# Substitutions in a nanobody against a DUF4249 family protein

The target is a DUF4249 family protein from Flavobacterium.

Target sequence, possibly a single domain: MSRFFWVIALFFVLVSCEDQVQFSDPSFQGLKDNVIWRATLIVAVQYPDGSLVMDAYKKNEILTLKTKSTKPQVYSLGVDLINRATFAQEIYAEKTAFSTGTNNGNGQIEITEYDAVNSTITGTFKFNAKNESKDPLASPNVNFQQGVFYQVPLTIIAK

Starting nanobody, numbered sequentially rather than by an antibody scheme: QVQLVETGGGLVQAGGSLRLSCAASGNIFIIYEMGWYRQAPGKQRELVAAIRFFGSTKYADSVQGRFTISRDNAKNAVYLQMNSLTPEDTAVYFCNAIALVSAGGRRAQAYWGQGTQVTVSS

Predicted complex (target, then binder):
Amino acid sequence: MSRFFWVIALFFVLVSCEDQVQFSDPSFQGLKDNVIWRATLIVAVQYPDGSLVMDAYKKNEILTLKTKSTKPQVYSLGVDLINRATFAQEIYAEKTAFSTGTNNGNGQIEITEYDAVNSTITGTFKFNAKNESKDPLASPNVNFQQGVFYQVPLTIIAK
Amino acid sequence: QVQLVETGGGLVQAGGSLRLSCAASGNIFIIYEMGWYRQAPGKQRELVAAIRFFGSTKYADSVQGRFTISRDNAKNAVYLQMNSLTPEDTAVYFCNAIALVSAGGRRAQAYWGQGTQVTVSS
């Protein structure tokens, strides 16, 4: 009789994970200068003003996508500092950055889905960004094509 | 979980300076971002400044050039140096951290301090 209680108690502990709704693993990837670039860590924040900042990390490299909102639409790059793509890397304590901005670079971020129930964001990106450093060893530009972010969890900062 | 402890608030004359400090403790895999938000009576909470793990910063327009955010990753601490204070800076200032508490986590969570009052008299 007592061993039956232990089995039931263990079963209750194992079954009590009701909040583990499985989504597809989030992904953030594209072609960086025609070579696959896949993030290993993605953090996306919606700020109180409605803006989105999404950081994708791969080793010592960080791709940042900024949009003025999370609404499903196309956000043009290379026309302002509000919607922006930035790629940064650190090599031997030297930091190199490429970014789009006013009359600098081009491309777009497209949000195709904002899932308010699961607080996730999905979309695409592509861009050319100019090197902002004076490092003569760094490429003058970076290109990302066929960029995709899929069901990326948002951290929403309440107003 | 993650606990945030704020210090450094108080009363100061216009034109003066304050330095806010906040330290995070608890079971933490990575703190992606730390920052400060403020809320004045009858107003919505607004971002003041944030600093990411690798040092990039974000500031509200109203504080740009007057406030400086910095971070000590070894201490899991964030600091806000507030200079040239005006009565419009009067608010409760909240420390914020956006963190993953486990290596297998998929969603960073926002953690908040209890807030510290900053009052700037004219």

All structures and outcomes here are computed predictions, and none has been checked by experiment.

## Candidate 1: Lys58→Ile and Ile98→Val

What follows from removing a charge in the binder's CDR2 and shortening a CDR3 side chain?

Result: The candidate scores above the starting design, and both substitutions are kept. Ile58 lies against target Tyr47, as lysine did, and Val98 retains the contacts with target Val45 and Thr155. Binder Arg52 also gains contact with target Val53. Isoleucine may suit the aromatic surface better than a charged residue, though this pair cannot separate the two effects.

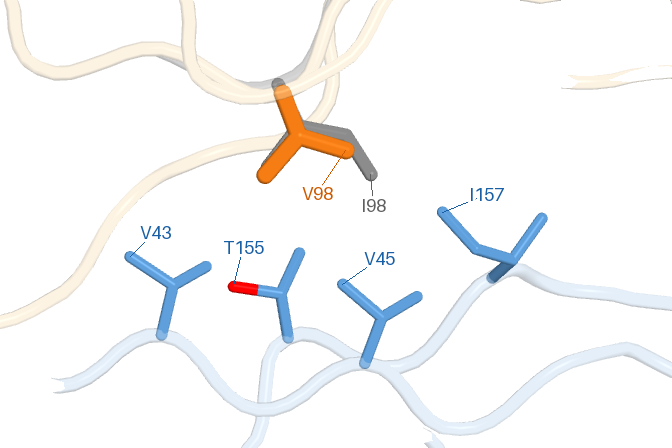
Ile98→Val, with the old side chain gray, the new one orange, and target Val43, Val45, Thr155 and Ile157 blue. These views use one predicted model apiece and draw its polar contacts as dashes; only those that persist from model to model count as bonds in the text.

## Candidate 2: Tyr32→Met

How does a flexible side chain compare with an aromatic ring in CDR1?

Result: It ranks about level with the best design so far and is not adopted. Met32 keeps tyrosine's contacts with target Leu41 and Val43 and adds Tyr57, suggesting that either side chain can cover this hydrophobic patch.

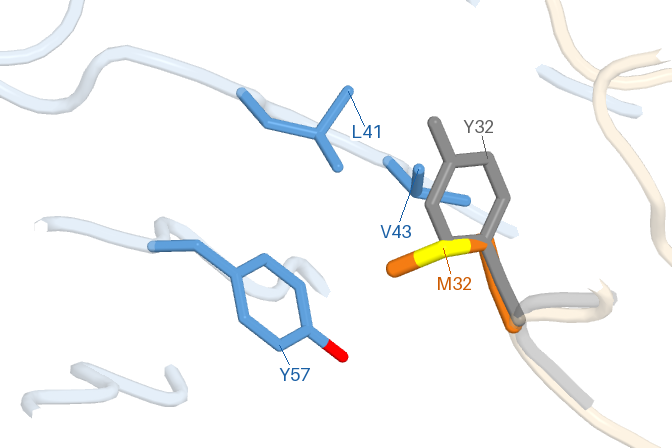
Tyr32→Met beside target Leu41, Val43 and Tyr57.

## Candidate 3: Tyr32→Met and Val98→Arg

What if that methionine comes with an arginine in CDR3?

Result: The predicted loss is large, and the binder can no longer be placed reliably on the target. Since Met32 alone changes little, Arg98 is the likely cause. A long, charged side chain probably fits poorly where valine rests against target Val45 and Thr155.

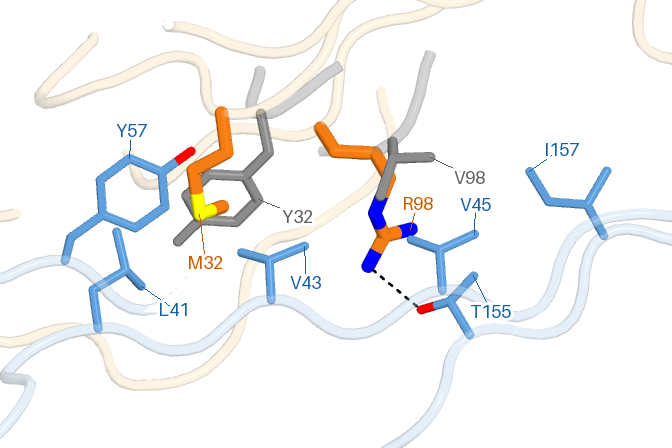
Tyr32→Met and Val98→Arg with target Leu41, Val43, Val45 and Thr155.

## Candidate 4: Ile30→Phe and Leu100→Tyr

What do aromatic rings do at CDR1 and CDR3 positions that lack consistent target contact?

Result: The pair is expected to enhance affinity and is carried forward. Phe30 still makes no lasting contact, while Tyr100 grazes target Leu41, Ile42 and Val43. Binder Tyr32 leaves Leu41 and gains packing and a hydrogen bond with target Asp55. Binder Arg52 and Val98 lose target Val53 and Val45, respectively. The benefit may be indirect, and neither substitution can claim it alone.

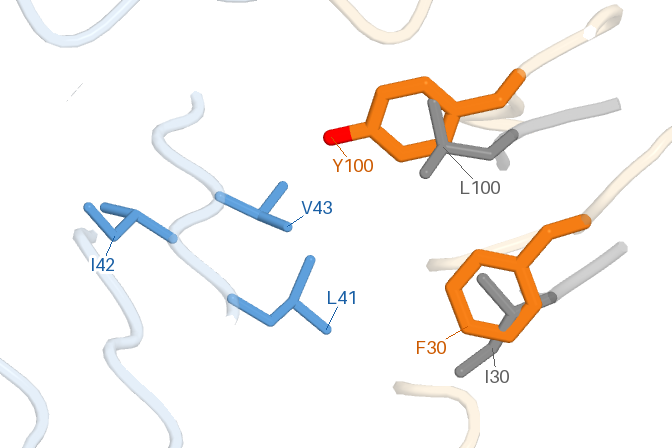
Leu100→Tyr and Ile30→Phe, shown with target Leu41, Ile42 and Val43.

## Candidate 5: Tyr32→Thr and Glu33→Asp

How does the design respond when neighboring CDR1 side chains shrink?

Result: It scores far below the best design so far. Thr32 keeps target Val43 but gives up tyrosine's packing and hydrogen bonds with Asp55 and Tyr57. Asp33 loses glutamate's hydrogen bond to target Tyr47 and puts its negative charge near target Asp55. Both lost reach and repulsion plausibly contribute.

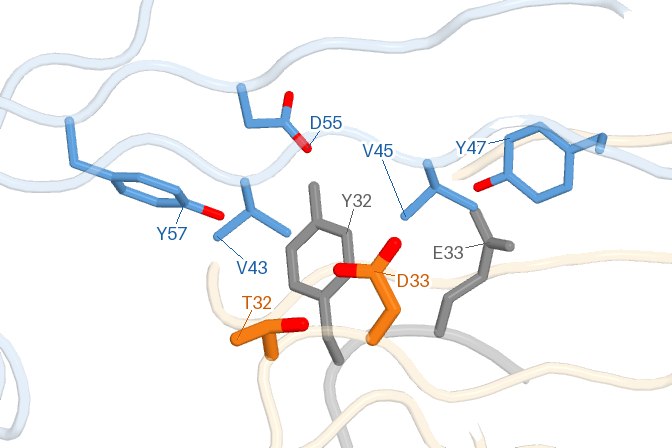
Tyr32→Thr and Glu33→Asp with target Val43, Tyr47, Asp55 and Tyr57.

## Candidate 6: Tyr32→Trp

What does a larger ring system do at this CDR1 position?

Result: This candidate ranks higher and becomes the best design so far. Trp32 keeps the packing on target Val43 and Asp55 and the hydrogen bond to Asp55, while trading Tyr57 for Leu41. The indole probably covers the hydrophobic strand surface better while still offering a hydrogen-bond donor.

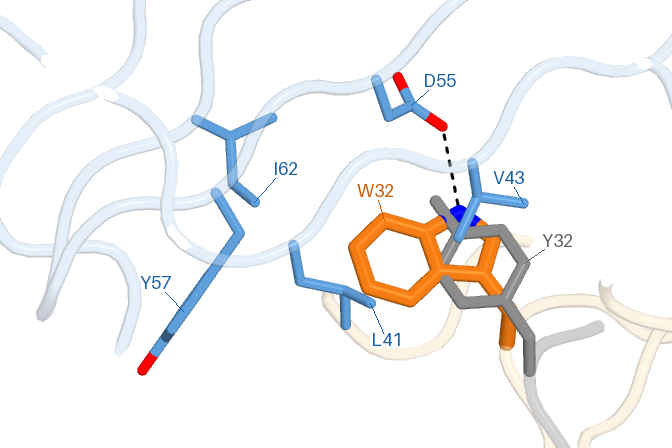
Tyr32→Trp among target Leu41, Val43, Asp55 and Tyr57.

## Candidate 7: Phe54→Asn

What happens when a small polar residue replaces a CDR2 ring?

Result: The substitution is expected to reduce affinity. Phe54 sits against target Ile62 and Ile91, whereas Asn54 only brushes Ile62, so these nonpolar residues seem to prefer a broad hydrophobic partner. Binder Trp32 also exchanges target Leu41 for Val45, and its hydrogen bond moves from Asp55 to Tyr57.

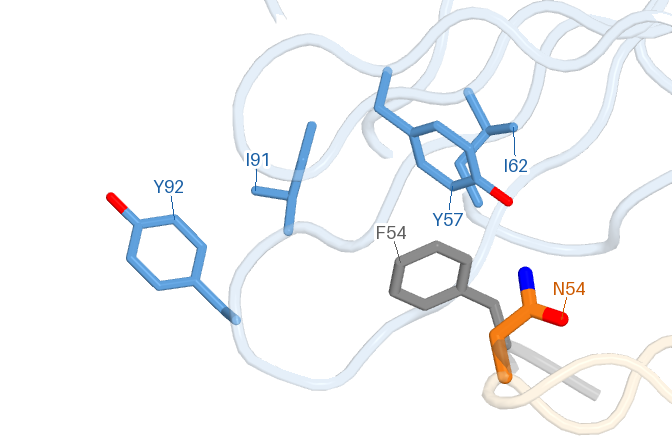
Phe54→Asn near target Tyr57, Ile62, Ile91 and Tyr92.

## Candidate 8: Ala110→Met

How does a longer nonpolar side chain fare late in CDR3?

Result: It is far inferior by the score. Alanine only skims target Thr155 and Ile157. Methionine packs against Ile157, but the binder shifts: its Trp32 trades target Leu41 for Tyr57, Val98 loses target Thr155, and Arg107 loses its packing on target Leu154. Accommodating the long side chain apparently disturbs the wider interface.

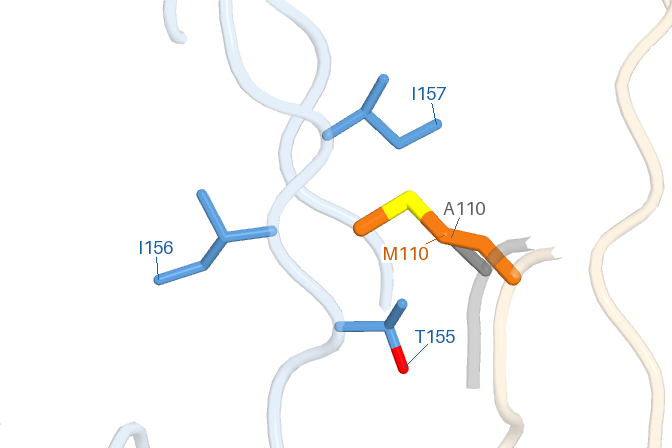
Ala110→Met beside target Thr155, Ile156 and Ile157.

## Candidate 9: Ile58→Lys and Tyr100→Arg

What is the effect of adding positive charge to both CDR2 and CDR3?

Result: The design ranks lower. Ile58's packing on target Tyr47 and Val53 gives way to a faint contact with Ser51, and Arg100 keeps target Leu41 but loses Val43. Among other rearrangements, binder Arg52 ends up near the similarly charged target Lys66. Reduced hydrophobic coverage may explain the loss, though neither substitution is isolated.

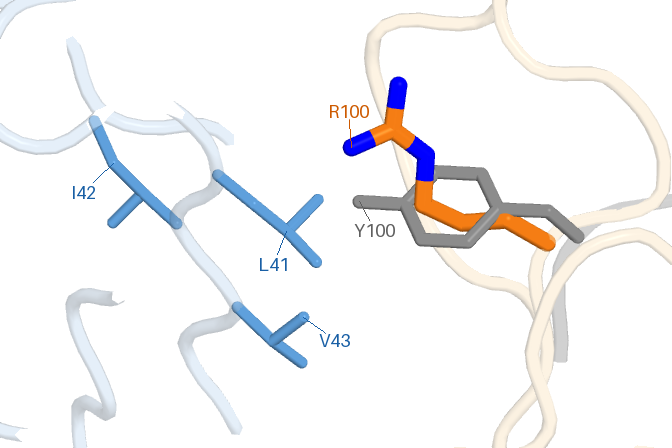
Tyr100→Arg with target Leu41, Ile42 and Val43.

## Candidate 10: Arg52→Tyr

How does an aromatic ring compare with arginine in CDR2?

Result: It scores far below the best design so far, and no dependable binding arrangement emerges. Arg52 forms a salt bridge with target Asp55, which neutral tyrosine cannot do. The rigid ring may also be hard to accommodate.

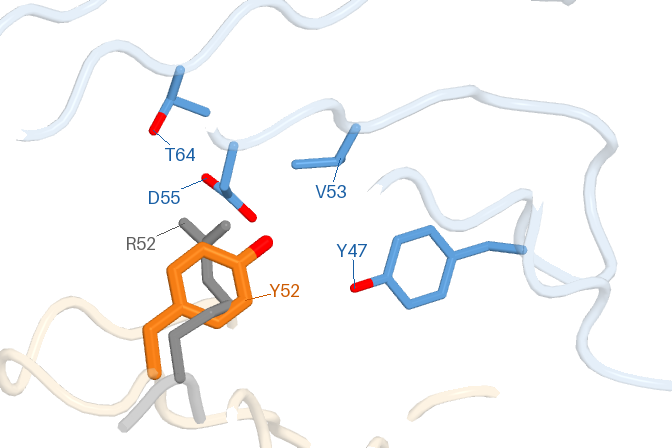
Arg52→Tyr with target Tyr47, Val53, Asp55 and Thr64.

## Candidate 11: Glu33→Pro and Ala108→Val

What comes of proline in CDR1 together with valine in CDR3?

Result: A large predicted loss follows, leaving the binder's position uncertain. In the best design so far, Glu33 packs against and hydrogen-bonds to target Tyr47, and the Ala108 backbone bonds to target Thr155. Proline removes the carboxylate, and branched valine might hinder the backbone pairing. Either or both could be responsible.

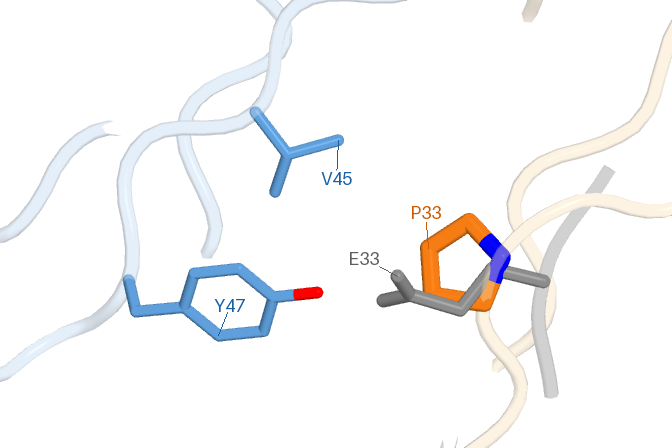
Glu33→Pro with target Val45 and Tyr47.

## Candidate 12: Phe54→Leu and Arg106→Lys

How do conservative substitutions in CDR2 and CDR3 fare together?

Result: They are inferior by the score. Leu54 only grazes target Tyr57, Ile62 and Lys95, losing phenylalanine's packing on Ile62 and Ile91. Lys106 lightly touches target Phe23 and Pro153, whereas arginine rests against Pro153. Binder Trp32 and Arg107 also lose packing on target Leu41 and Leu154, respectively. Shape seems to matter even when chemical class is preserved.

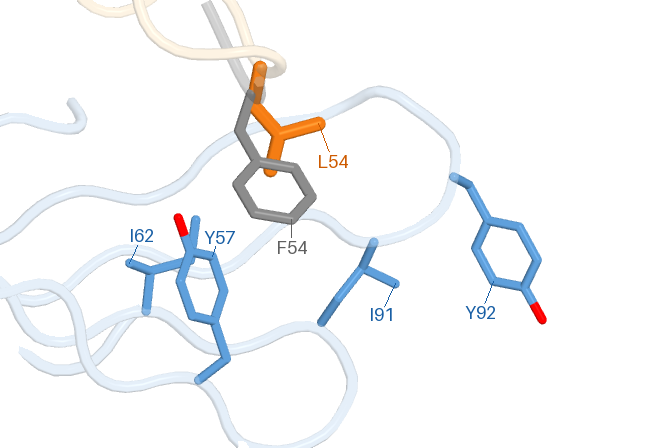
Phe54→Leu near target Tyr57, Ile62, Ile91 and Tyr92.

## Candidate 13: Arg52→Thr and Arg106→Phe

What if arginines in CDR2 and CDR3 both become neutral?

Result: This pair is expected to reduce affinity. Phe106 keeps target Pro153 and adds Pro26, but Thr52 hardly reaches target Asp55. The salt bridge disappears, as does binder Trp32's hydrogen bond to Asp55. Losing these polar contacts probably outweighs any benefit from the new packing.

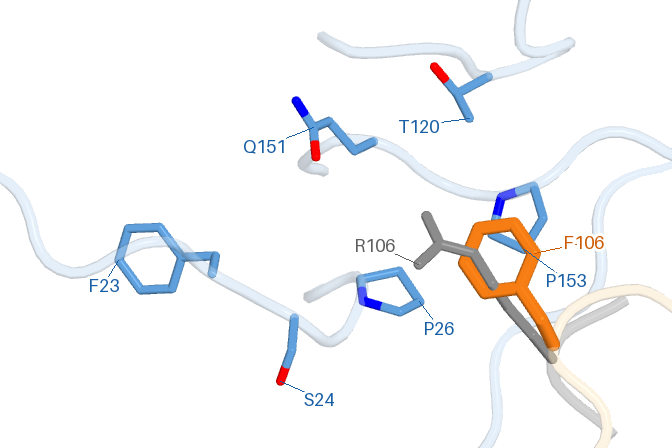
Arg106→Phe among target Phe23, Pro26, Gln151 and Pro153.

## Candidate 14: Ala110→Asp

What does a short acidic side chain do at this CDR3 position?

Result: The score is essentially unchanged, so alanine stays. Asp110 turns light contact with target Thr155 and Ile157 into closer packing, without evident benefit. The contrast with methionine suggests that length matters more here than polarity.

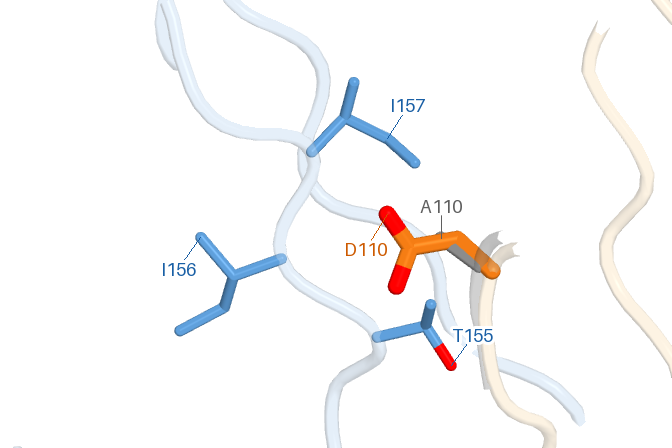
Ala110→Asp beside target Thr155, Ile156 and Ile157.

## Candidate 15: Trp32→Tyr and Arg107→Trp

What happens when CDR1 regains tyrosine and CDR3 receives tryptophan?

Result: The candidate ranks lower. Arg107 hydrogen-bonds to the backbone of target Asn118, Ser119 and Leu154; Trp107 keeps the bond to Ser119 only, while still lying against Pro153. Tyr32 trades target Leu41 for Val45 and Tyr57. Tyrosine already trails tryptophan at position 32, so the cost of Trp107 itself is uncertain.

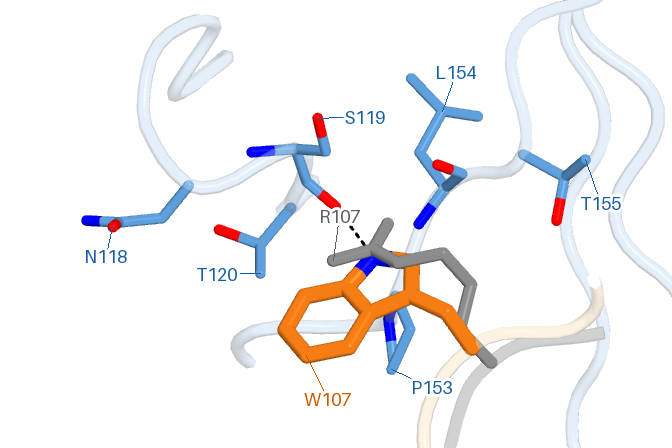
Arg107→Trp with target Asn118, Ser119, Pro153 and Leu154.

## Candidate 16: Val98→Ile

What does restoring the original CDR3 isoleucine do?

Result: There is no clear predicted gain or loss, and valine is retained. Both side chains contact target Val45 and Thr155, and a new contact between binder Phe30 and target Ile8 brings no apparent advantage. This hints that Ile58 drives the gain in candidate 1, although the surrounding design differs.

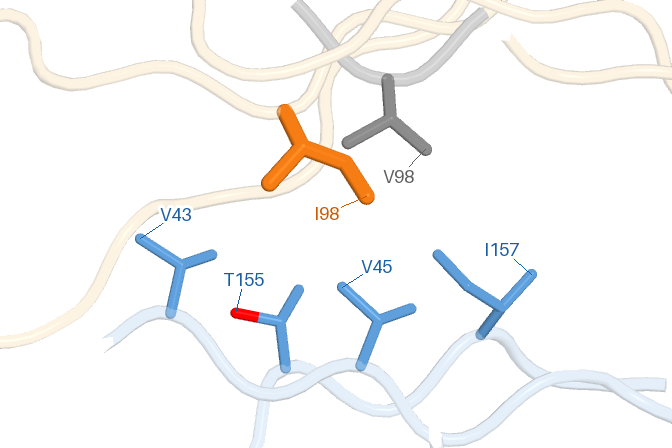
Val98→Ile among target Val43, Val45, Thr155 and Ile157.

## Candidate 17: Trp32→Tyr and Ile58→Lys

How does the design fare with these starting CDR1 and CDR2 residues restored?

Result: It scores below the best design so far. Tyr32 again exchanges target Leu41 for Val45 and Tyr57. Lys58 keeps target Tyr47 but loses Val53, and binder Arg52 again lies near target Lys66. The outcome fits the preference for Trp32, with lysine's share unresolved.

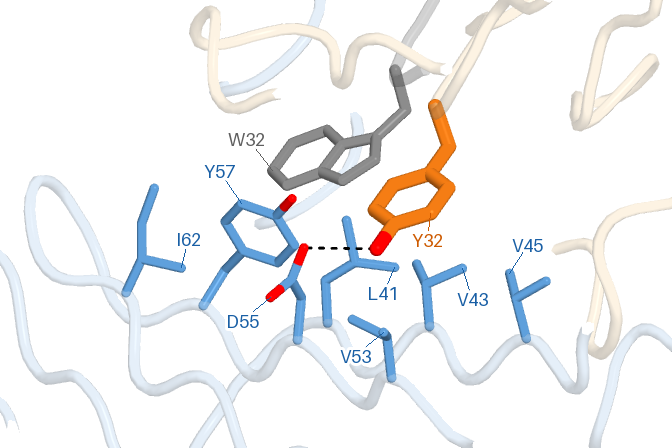
Trp32→Tyr with target Leu41, Val43, Val45, Asp55 and Tyr57.

## Candidate 18: Arg52→Tyr and Arg107→Glu

What follows from pairing tyrosine in CDR2 with a charge reversal in CDR3?

Result: The predicted loss is large, with no trustworthy placement of the binder. Tyr52, which removes the salt bridge to target Asp55, does this even alone. Glutamate's side chain cannot donate arginine's hydrogen bonds to the target backbone, but its added cost is unknown.

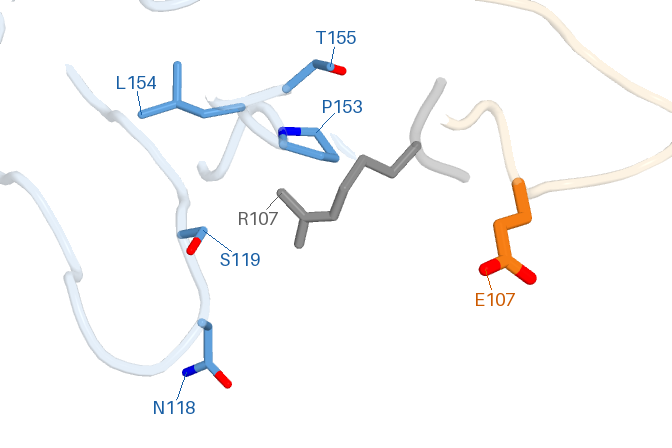
Arg107→Glu, laid onto the earlier design's pose, with target Asn118, Ser119, Pro153 and Leu154.

## The overall best design

Candidate 6 is the overall best, carrying Ile30→Phe, Tyr32→Trp, Lys58→Ile, Ile98→Val and Leu100→Tyr. It ranks far higher than the start, and its interface is predicted with confidence.

Final sequence: QVQLVETGGGLVQAGGSLRLSCAASGNIFFIWEMGWYRQAPGKQRELVAAIRFFGSTIYADSVQGRFTISRDNAKNAVYLQMNSLTPEDTAVYFCNAVAYVSAGGRRAQAYWGQGTQVTVSS

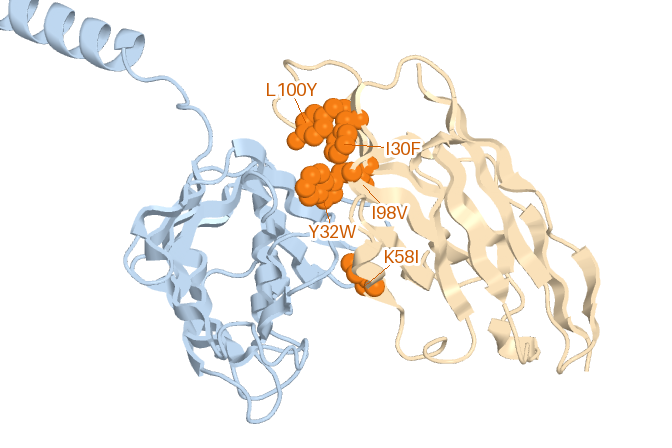
The whole final complex, with the target pale blue, the binder pale orange, and side chains that differ from the start as orange spheres.

## What this target wants from a binder

The predictions favor hydrophobic coverage of the target's strands. Binder Trp32, the only gain isolated by a single substitution, joins Tyr100 over target Leu41 and Val43. Aromatic Phe54 suits target Ile62 and Ile91, Ile58 covers target Tyr47 and Val53, and position 98 accepts valine or isoleucine.

They also favor keeping the polar anchors: binder Arg52 and Trp32 to target Asp55, Glu33 to target Tyr47, Arg107 to the target backbone at Asn118, Ser119 and Leu154, and the Ala108 backbone to target Thr155. The evidence for positions 33, 107 and 108 comes only from paired substitutions.

In the binder, the predictions argue against tyrosine at 52, asparagine at 54, methionine at 110 and probably arginine at 98. They also disfavor shortening 32 and 33 together or making both 58 and 100 positive. Extra contacts alone do not ensure a predicted gain, especially when existing ones are displaced.